# Substitutions in an antibody Fv against a Nonomuraea GerMN domain-containing protein

The target was a GerMN domain-containing protein from Nonomuraea: MALMFPQASGHPVKVYFPTDGNYPPQLAAAKRVSPDLGLARFVVQQFVAGPTKAERRRGMFSNFKLIGPSDCGGDFQITIKQETARVRFCRTAYGPGHLGDAVIIYALKANLTQFPSIKKAVLADKDNRCLFSQADVSVC

The starting antibody Fv was: VH: QVQLQQPGAELVKPGASVKVSCKASGYTSTLYILYWVKQRPGQGLEWIGRIVPFLDLINYNQKFKGKATLTVDKSSSTAYMQLSSLTSEDSAVYYCAIETWLYINAMGYWGQGTSVTVSS VL: DIVMTQSQKFMSTSVGDRVSVTCKASQNVYNRLAWYQQKPGQSPKALIYSATNRASGVPDRFTGSGSGTDFTLTISNVQSEDLAEYFCQQNFGSVVTFGAGTKLELK

The predicted pose of the binder on its target:
């Protein structure tokens, strides 16, 4: 037998955050390691967790917060069907304001579409309306 | 430095339509929100709607649905507002304004305004 | 819609005074509030964003304070060029709304 123990490695993935050192803001990749093959779920979890202290010193930021009780037992639900990732947040989503909320949407969509199997991302709030815009999800 | 260029004045007849342009220069990113705002003489500021180009979203104040139609040409960085079925109540100064990353939650840069006069 | 109330339509002042313009929201808007200055014949100019942050080029004598429902723009050491109309604006709700404005005038 070549190994008596499981490999200590996981599944490397990029988590994109906006940066504060450029005008206009650009996305930068943080390197994370997923414990399993649920990479789309993992990047959303990591985006919600936000940049580390070291990543913030490199200019990465996120002001995305989930507050209050969950209606699904966790922070969000994700399904992937026909190359579309649909994420519904199960807690009240809170952001820094109008343009900053839109940058969060942009960054979350970029995180999901990094995977070749995902061509489109739909982000919904707790009421199943477009995240932050409250429009019908058919237009987001 | 960001600049928003609008025509200075439009004289139009009741019942007609007018299309007001707002050309952005000095800011080439699509990461902005463009607003249209109405101001009648002696009155405050009234939000008409906004364009979020990088999300392909347009949101209207319900009061202006059917009156105003907002569009954007991303390649020329030019936004448009069309006002239809004009009446004297539509005579006002119309501003475009943008929110950029520099001033979150504020319309940081304003056009000079377009004075629309609906003549009888 | 979230109503933004500026209770004083006019405020009389003198150069060198300290004045406070108030703005009250009908519901919690957190820090999603801006202040604008408008002089006659000119476009509004952003003074304060996110309730407390000065826009670039705005003098130190302009201070934004408050959060939630009660907001204040304070002008210390008023100058003649500060005689203008001041508007608050919330961007929390789906409909953006402005206060009715407060005109700052010389005594």
């Amino acid at each position: 037998m070549a190994l008596m123990f499981p490999q200590a490695s996981g599944h490397p993935v990029k988590v994109y955050f906006p940066t504060d050192g450029n005008y206009p803001p650009q996305l930068a990749a943080a390197k994370r390691v997923s414990p399993d093959l649920g990479l789309a779920r993992f990047v959303v979890q990591q985006f919600v967790a936000g940049p580390t202290k070291a990543e913030r010193r490199r200019g990465m930021f996120s002001n995305f917060k989930l507050i209050g009780p969950s209606d699904c037992g966790g922070d969000f639900q994700i399904t992937i069907k026909q190359e579309t990732a649909r994420v519904r947040f199960c807690r009240t989503a809170y952001g820094p304001g109008h343009l900053g909320d839109a940058v969060i949407i942009y960054a979350l969509k970029a995180n999901l579409t990094q995977f070749p199997s995902i061509k489109k991302a739909v982000l919904a709030d707790k009421d199943n309306r477009c995240l932050f815009s409250q429009a019908d999800v058919s237009v987001c | 430095q960001v600049q928003l260029q609008q025509p200075g004045a439009e004289l139009v007849k009741p019942g007609a339509s007018v299309k007001v342009s707002c050309k952005a220069s000095g800011y080439t990113s699509t990461l902005y929100i463009l607003y249209w705002v109405k101001q009648r003489p002696g009155q405050g500021l009234e939000w008409i709607g906004r364009i979020v180009p990088f999300l392909d979203l347009i949101n209207y104040n319900q009061k202006f649905k059917g009156k105003a139609t907002l569009t954007v040409d991303k390649s020329s960085s030019t936004a448009y507002m069309q006002l239809s079925s004009l009446t004297s109540e539509d005579s006002a100064v119309y501003y475009c304004a943008i929110e950029t990353w520099l001033y979150i939650n504020a319309m940081g840069y304003w056009g000079q305004g377009t004075s629309v006069t609906v003549s009888s | 819609d979230i109503v933004m109330t500026q209770s004083q339509k006019f405020m009389s002042t003198s150069v060198g005074d300290r004045v406070s313009v108030t703005c009250k929201a009908s519901q919690n808007v957190y820090n999603r509030l801006a202040w604008y200055q408008q002089k006659p014949g000119q476009s509004p100019k952003a003074l304060i964003y996110s309730a407390t942050n000065r826009a670039s080029g705005v003098p130190d004598r302009f201070t934004g304070s408050g959060s939630g429902t009660d907001f204040t723009l304070t002008i210390s050491n008023v100058q003649s060029e500060d005689l203008a109309e001041y508007f608050c604006q919330q961007n929390f709700g789906s409909v953006v709304t402005f206060g009715a404005g407060t005109k700052l005038e010389l005594k």

The structures and binding effects described here, however plausible, were all computed rather than measured.

## Heavy CDR1 and the target surface facing it

The first candidate combined heavy Ser29Phe and Leu31Ile (numbering each chain sequentially); relative to the starting sequence, predicted binding deteriorated. Heavy Ser29 had rested against target Pro24, and heavy Leu31 against target Pro24 and Pro25. The candidate could not be placed reliably, so its contacts were unknown. A bulky ring or a β-branched side chain may have fitted poorly against these rigid prolines, but the two effects could not be separated.

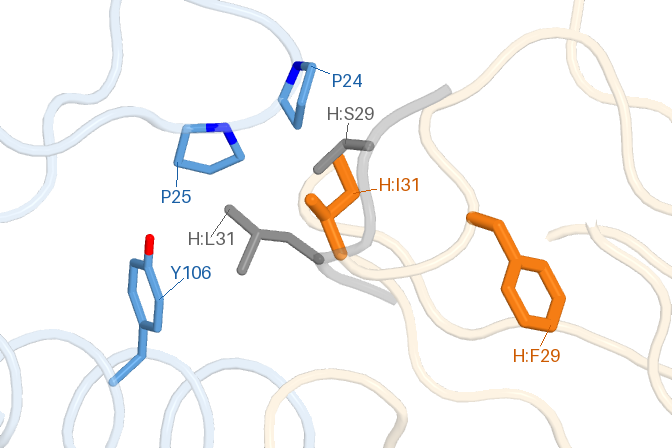
Heavy Ser29Phe and Leu31Ile overlaid on the parent pose near target Pro24, Pro25 and Tyr106, with old side chains gray, new ones orange and target residues blue. The close-ups each come from a single predicted structure, whose polar contacts are dashed; the discussion ignores those that don't recur across predictions.

Next came heavy Ile33Asn, and the prediction was reduced binding. The isoleucine had packed against target His98 and Leu99, at the start of a helix. Asparagine gave no dependable pose, and its polar amide was presumably a poor replacement for that hydrocarbon surface.

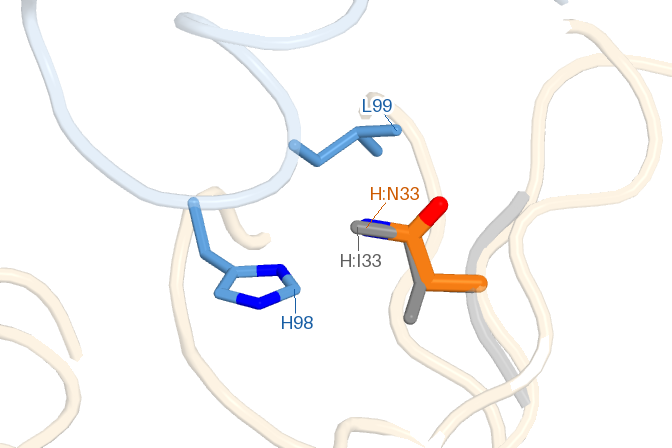
Heavy Ile33Asn overlaid on the parent pose beside target His98 and Leu99.

In the modelling, heavy Ile33Glu appeared to compromise binding. Again, no trustworthy pose showed what became of the contacts with target His98 and Leu99. With both a neutral polar residue and a charged one losing, I inferred a preference for a nonpolar side chain here.

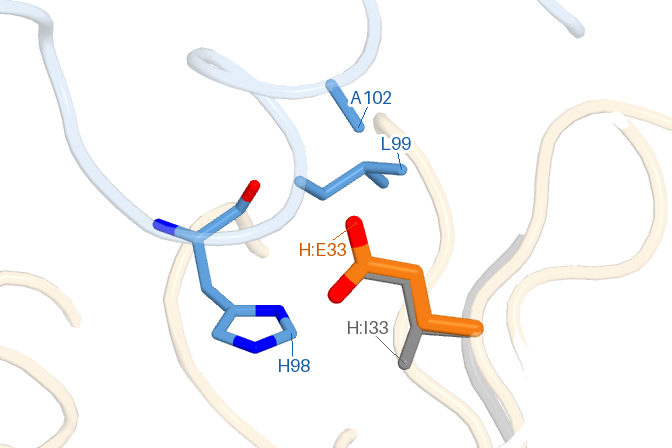
Heavy Ile33Glu superposed on the parent pose with target His98, Leu99 and Ala102.

My read on heavy Tyr27His with Leu31Asp was a probable loss in predicted affinity. Heavy Tyr27 had lain against target Tyr23, near the prolines covered by heavy Leu31, but this candidate's placement was uncertain. A carboxylate would be expected to suit proline rings poorly, although position 31 was never changed alone.

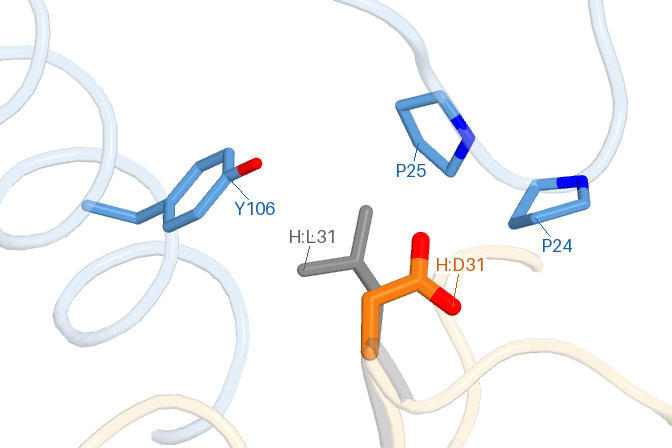
Heavy Leu31Asp laid onto the parent pose near target Pro24, Pro25 and Tyr106.

## The CDR3 loops and the interface rim

The next candidate carried heavy Glu99Tyr; relative to the parent sequence, computed binding deteriorated. Heavy Glu99 had packed against target Leu99 and hydrogen-bonded to its backbone. No reliable pose emerged with tyrosine, which may have been too large for the space or unable to reproduce that bond. The starting design was still the parent sequence.

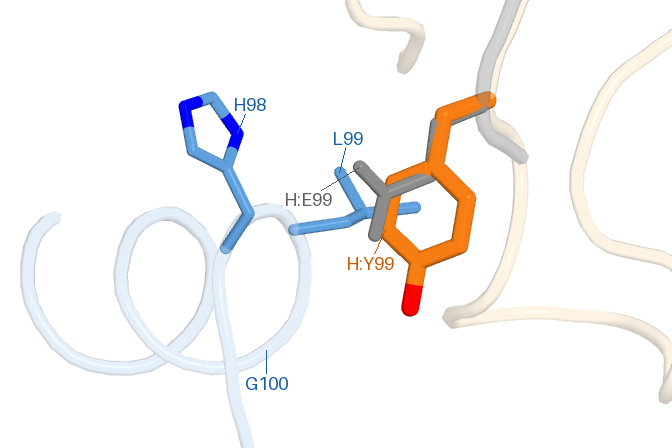
Heavy Glu99Tyr overlaid on the parent pose beside target His98, Leu99 and Gly100.

For heavy Leu102Arg with light Val95Pro, the predicted call was greatly enhanced binding, and both substitutions entered the parent sequence. Heavy Leu102 had only grazed target Tyr23, and the arginine held no persistent contact. Neither residue at light 95 engaged the target steadily, so direct contacts did not explain the gain.

Elsewhere, heavy Leu31 reached target Tyr106, heavy Phe54 reached target Val103, and heavy Arg50 hydrogen-bonded to the backbone of target Ala135, while light Tyr30 left target Tyr94. Proline may have stiffened light CDR3 in a useful shape, or arginine may have suited an exposed site better than leucine. Neither was tested alone.

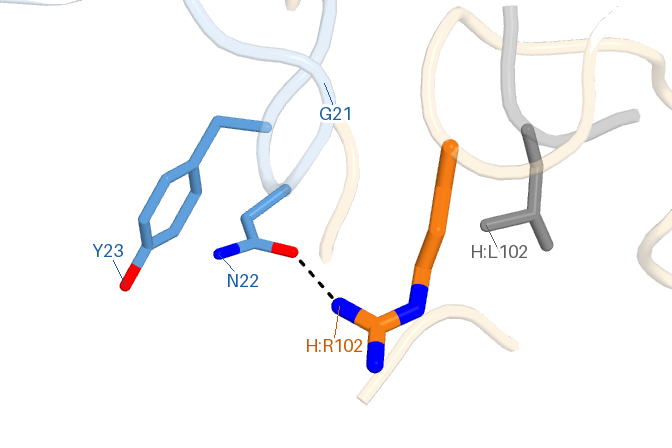
Heavy Leu102Arg with target Gly21, Asn22 and Tyr23.

By the calculations, heavy Tyr27Leu appeared to be neutral, and it was not kept. In the new parent sequence the tyrosine leaned on target Pro24, whereas leucine made no lasting contact. That packing therefore seemed to contribute little.

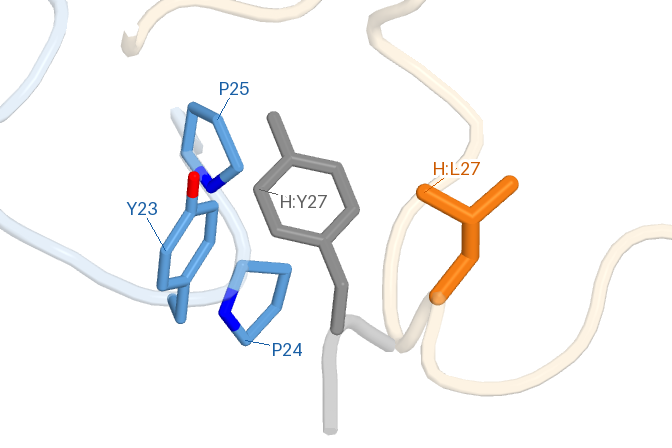
Heavy Tyr27Leu near target Tyr23, Pro24 and Pro25.

## Along the target helix

I read heavy Leu55Ile with light Phe92Thr as a probable loss in computed affinity. The isoleucine met the same target residues as the leucine, Ala102, Ile105 and Tyr106, but threonine gave up the phenylalanine's packing against target Gln134. Heavy Arg50 also lost its bond to the target Ala135 backbone, and heavy Leu57 came away from target Val137. The cost seemed to lie along this stretch beside the helix, though either substitution could have caused it.

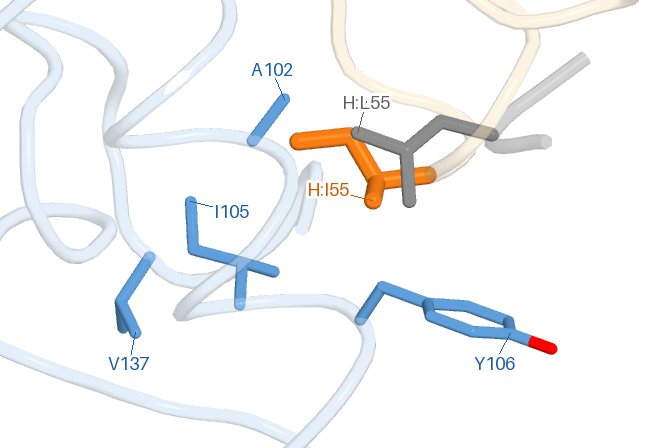
Heavy Leu55Ile with target Ala102, Ile105, Tyr106 and Val137.

Another candidate paired heavy Phe54Val with light Arg32Ser; against the parent sequence, predicted binding deteriorated sharply. The phenyl ring had spanned target Leu99, Ala102, Val103 and Tyr106, a hydrophobic face of the helix. Light Arg32 had hydrogen-bonded to the backbone of target Gly95 and lain over target Gly97. The candidate had no convincing pose. Both replacements probably lacked the reach for those contacts, but their shares of the loss were unknown.

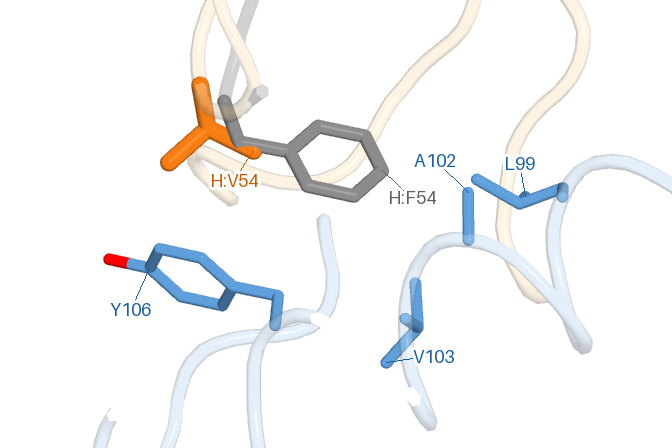
Heavy Phe54Val superposed on the parent pose with target Leu99, Ala102, Val103 and Tyr106.

Heavy Glu99Leu and Ile104Met were examined together, and the prediction was greatly reduced binding. Both original residues had touched target Leu99. The new leucine still did, while the methionine lay against target Pro96 instead, as light Arg32 now also did. Heavy Ile33 and Arg50 both lost their packing against target His98. Heavy Glu99 no longer showed its backbone hydrogen bond in this parent sequence, so I suspected a looser fit around target His98 and Leu99.

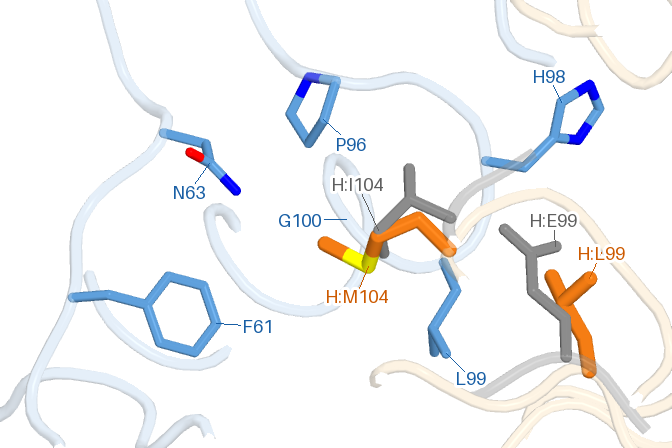
Heavy Glu99Leu and Ile104Met among target Phe61, Pro96, His98 and Leu99.

According to the run, heavy Leu55Ile with Leu57Met appeared to compromise predicted binding. Isoleucine again kept target Ala102, Ile105 and Tyr106, but methionine traded packing against target Val137 for a glancing touch on target Val139. The pose shifted: heavy Leu31 moved from target Tyr106 to Pro24 and Val103, and heavy Arg50 lost its bond to target Ala135. Both candidates carrying heavy Ile55 lost that bond, which cast suspicion on the β-branch without isolating it. The parent sequence stayed as it was.

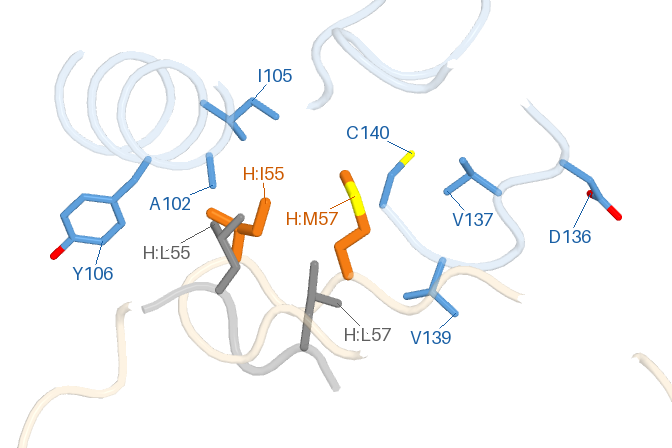
Heavy Leu55Ile and Leu57Met with target Ala102, Ile105, Tyr106, Val137 and Val139.

## Around target His98 and the Asp136 loop

My read on heavy Asn59Ile with light Asn91Gln was a probable gain in predicted affinity, and both were carried forward. Heavy 59 packed against target Asp136 before and after. Light Gln91 preserved the packing against target His98 and added a hydrogen bond to it through its own backbone. That suggested a better-seated light CDR3, although the heavy substitution could also have contributed.

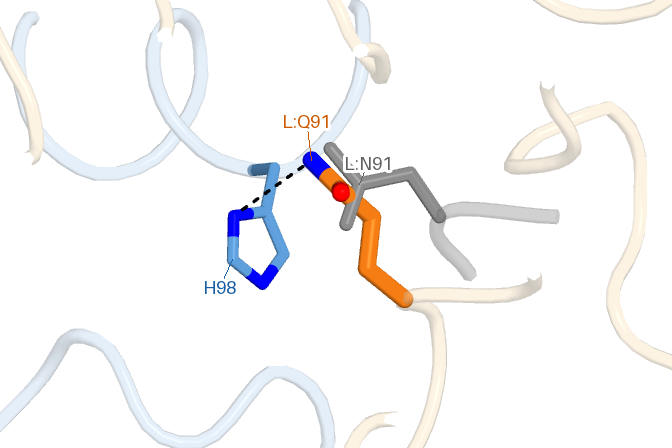
Light Asn91Gln beside target His98.

The following candidate carried heavy Arg50Glu and Leu57Phe; relative to the parent sequence, modelled binding deteriorated, and neither was kept. Glutamate retained a hydrogen bond to target His98 but lost the arginine's packing there and its bonds to the backbone of target Ala135 and Asp136. A carboxylate cannot donate to backbone carbonyls, which plausibly mattered.

At heavy 57, packing moved from target Val137, Ser138 and Val139 to target Ile105 and Cys140. Heavy Ser29, Leu31 and Tyr35 lost contacts too. New ones, from heavy Ile59 to target Ser133 and from light Tyr30 and Arg32 to target Tyr94, evidently did not compensate.

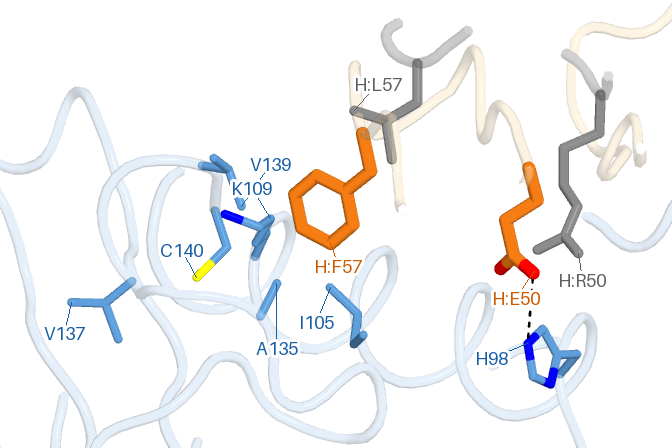
Heavy Arg50Glu and Leu57Phe with target His98, Ile105, Ala135, Val137, Val139 and Cys140.

Light Gln91Leu was examined alone, and the predicted call was enhanced binding, so it was kept. Leucine retained the backbone hydrogen bond to target His98 but not the glutamine's packing. The backbone of light Phe92 now bonded to that histidine too, and light Arg32 settled against target Tyr94 and Pro96. In exchange, target His98 lost its bond with heavy Tyr35 and its packing with heavy Arg50, which also released the target Asp136 backbone. The side-chain amide was evidently dispensable, and leucine may have helped the loop present its backbone to the histidine.

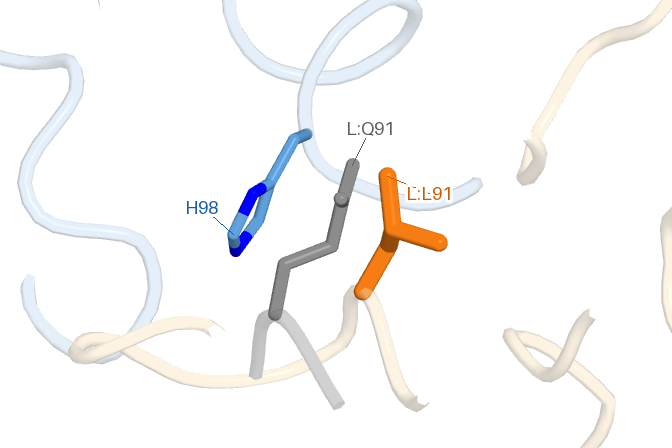
Light Gln91Leu beside target His98.

## The interface as a whole

The best design carried heavy Asn59Ile and Leu102Arg with light Asn91Leu and Val95Pro. It was predicted to bind far better than the start, with a confidently modelled interface.

Its sequence was: VH: QVQLQQPGAELVKPGASVKVSCKASGYTSTLYILYWVKQRPGQGLEWIGRIVPFLDLIIYNQKFKGKATLTVDKSSSTAYMQLSSLTSEDSAVYYCAIETWRYINAMGYWGQGTSVTVSS VL: DIVMTQSQKFMSTSVGDRVSVTCKASQNVYNRLAWYQQKPGQSPKALIYSATNRASGVPDRFTGSGSGTDFTLTISNVQSEDLAEYFCQQLFGSPVTFGAGTKLELK

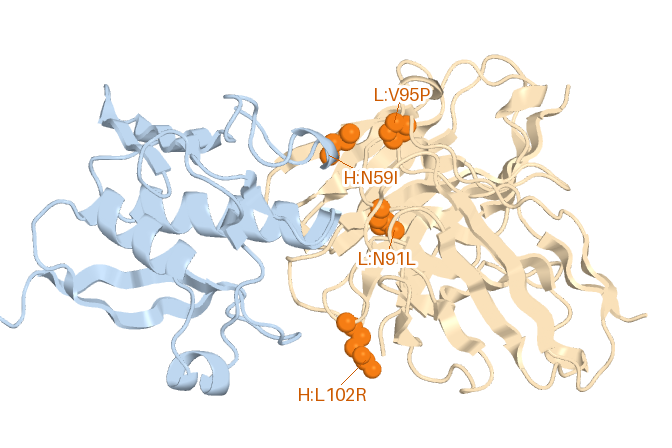
The whole final complex, with the target pale blue, the binder pale orange and side chains that differ from the start as orange spheres.

The predictions favored hydrophobic cover for the target helix from His98 to Tyr106: aromatic rings at heavy 54 and 101, isoleucine at heavy 33, and leucines at heavy 31 and 55. Heavy Trp101, never varied, bridged target Asp20, Phe61 and Val103. Heavy Glu99 and Ile104 were best left alone, whereas heavy 27 tolerated leucine.

Beside the helix, they favored hydrogen bonds to the target backbone, from light Arg32 to Gly95, heavy Asn105 to Pro96 and heavy Arg50 to Ala135, with aliphatic heavy Leu57 and Ile59 against target Val137 and Asp136. The preferred light CDR3, containing Leu91 and Pro95, offered the backbone of residues 91 to 93 to target His98, while light Phe92 and Ser94 held target Gln134.

The predictions argued against polar residues at heavy 33 and tyrosine at heavy 99. Less certainly, since the evidence came from paired substitutions, they also disfavored β-branching at heavy 31 or 55, acidic residues at heavy 31 or 50, and smaller side chains at heavy 54, light 32 or light 92.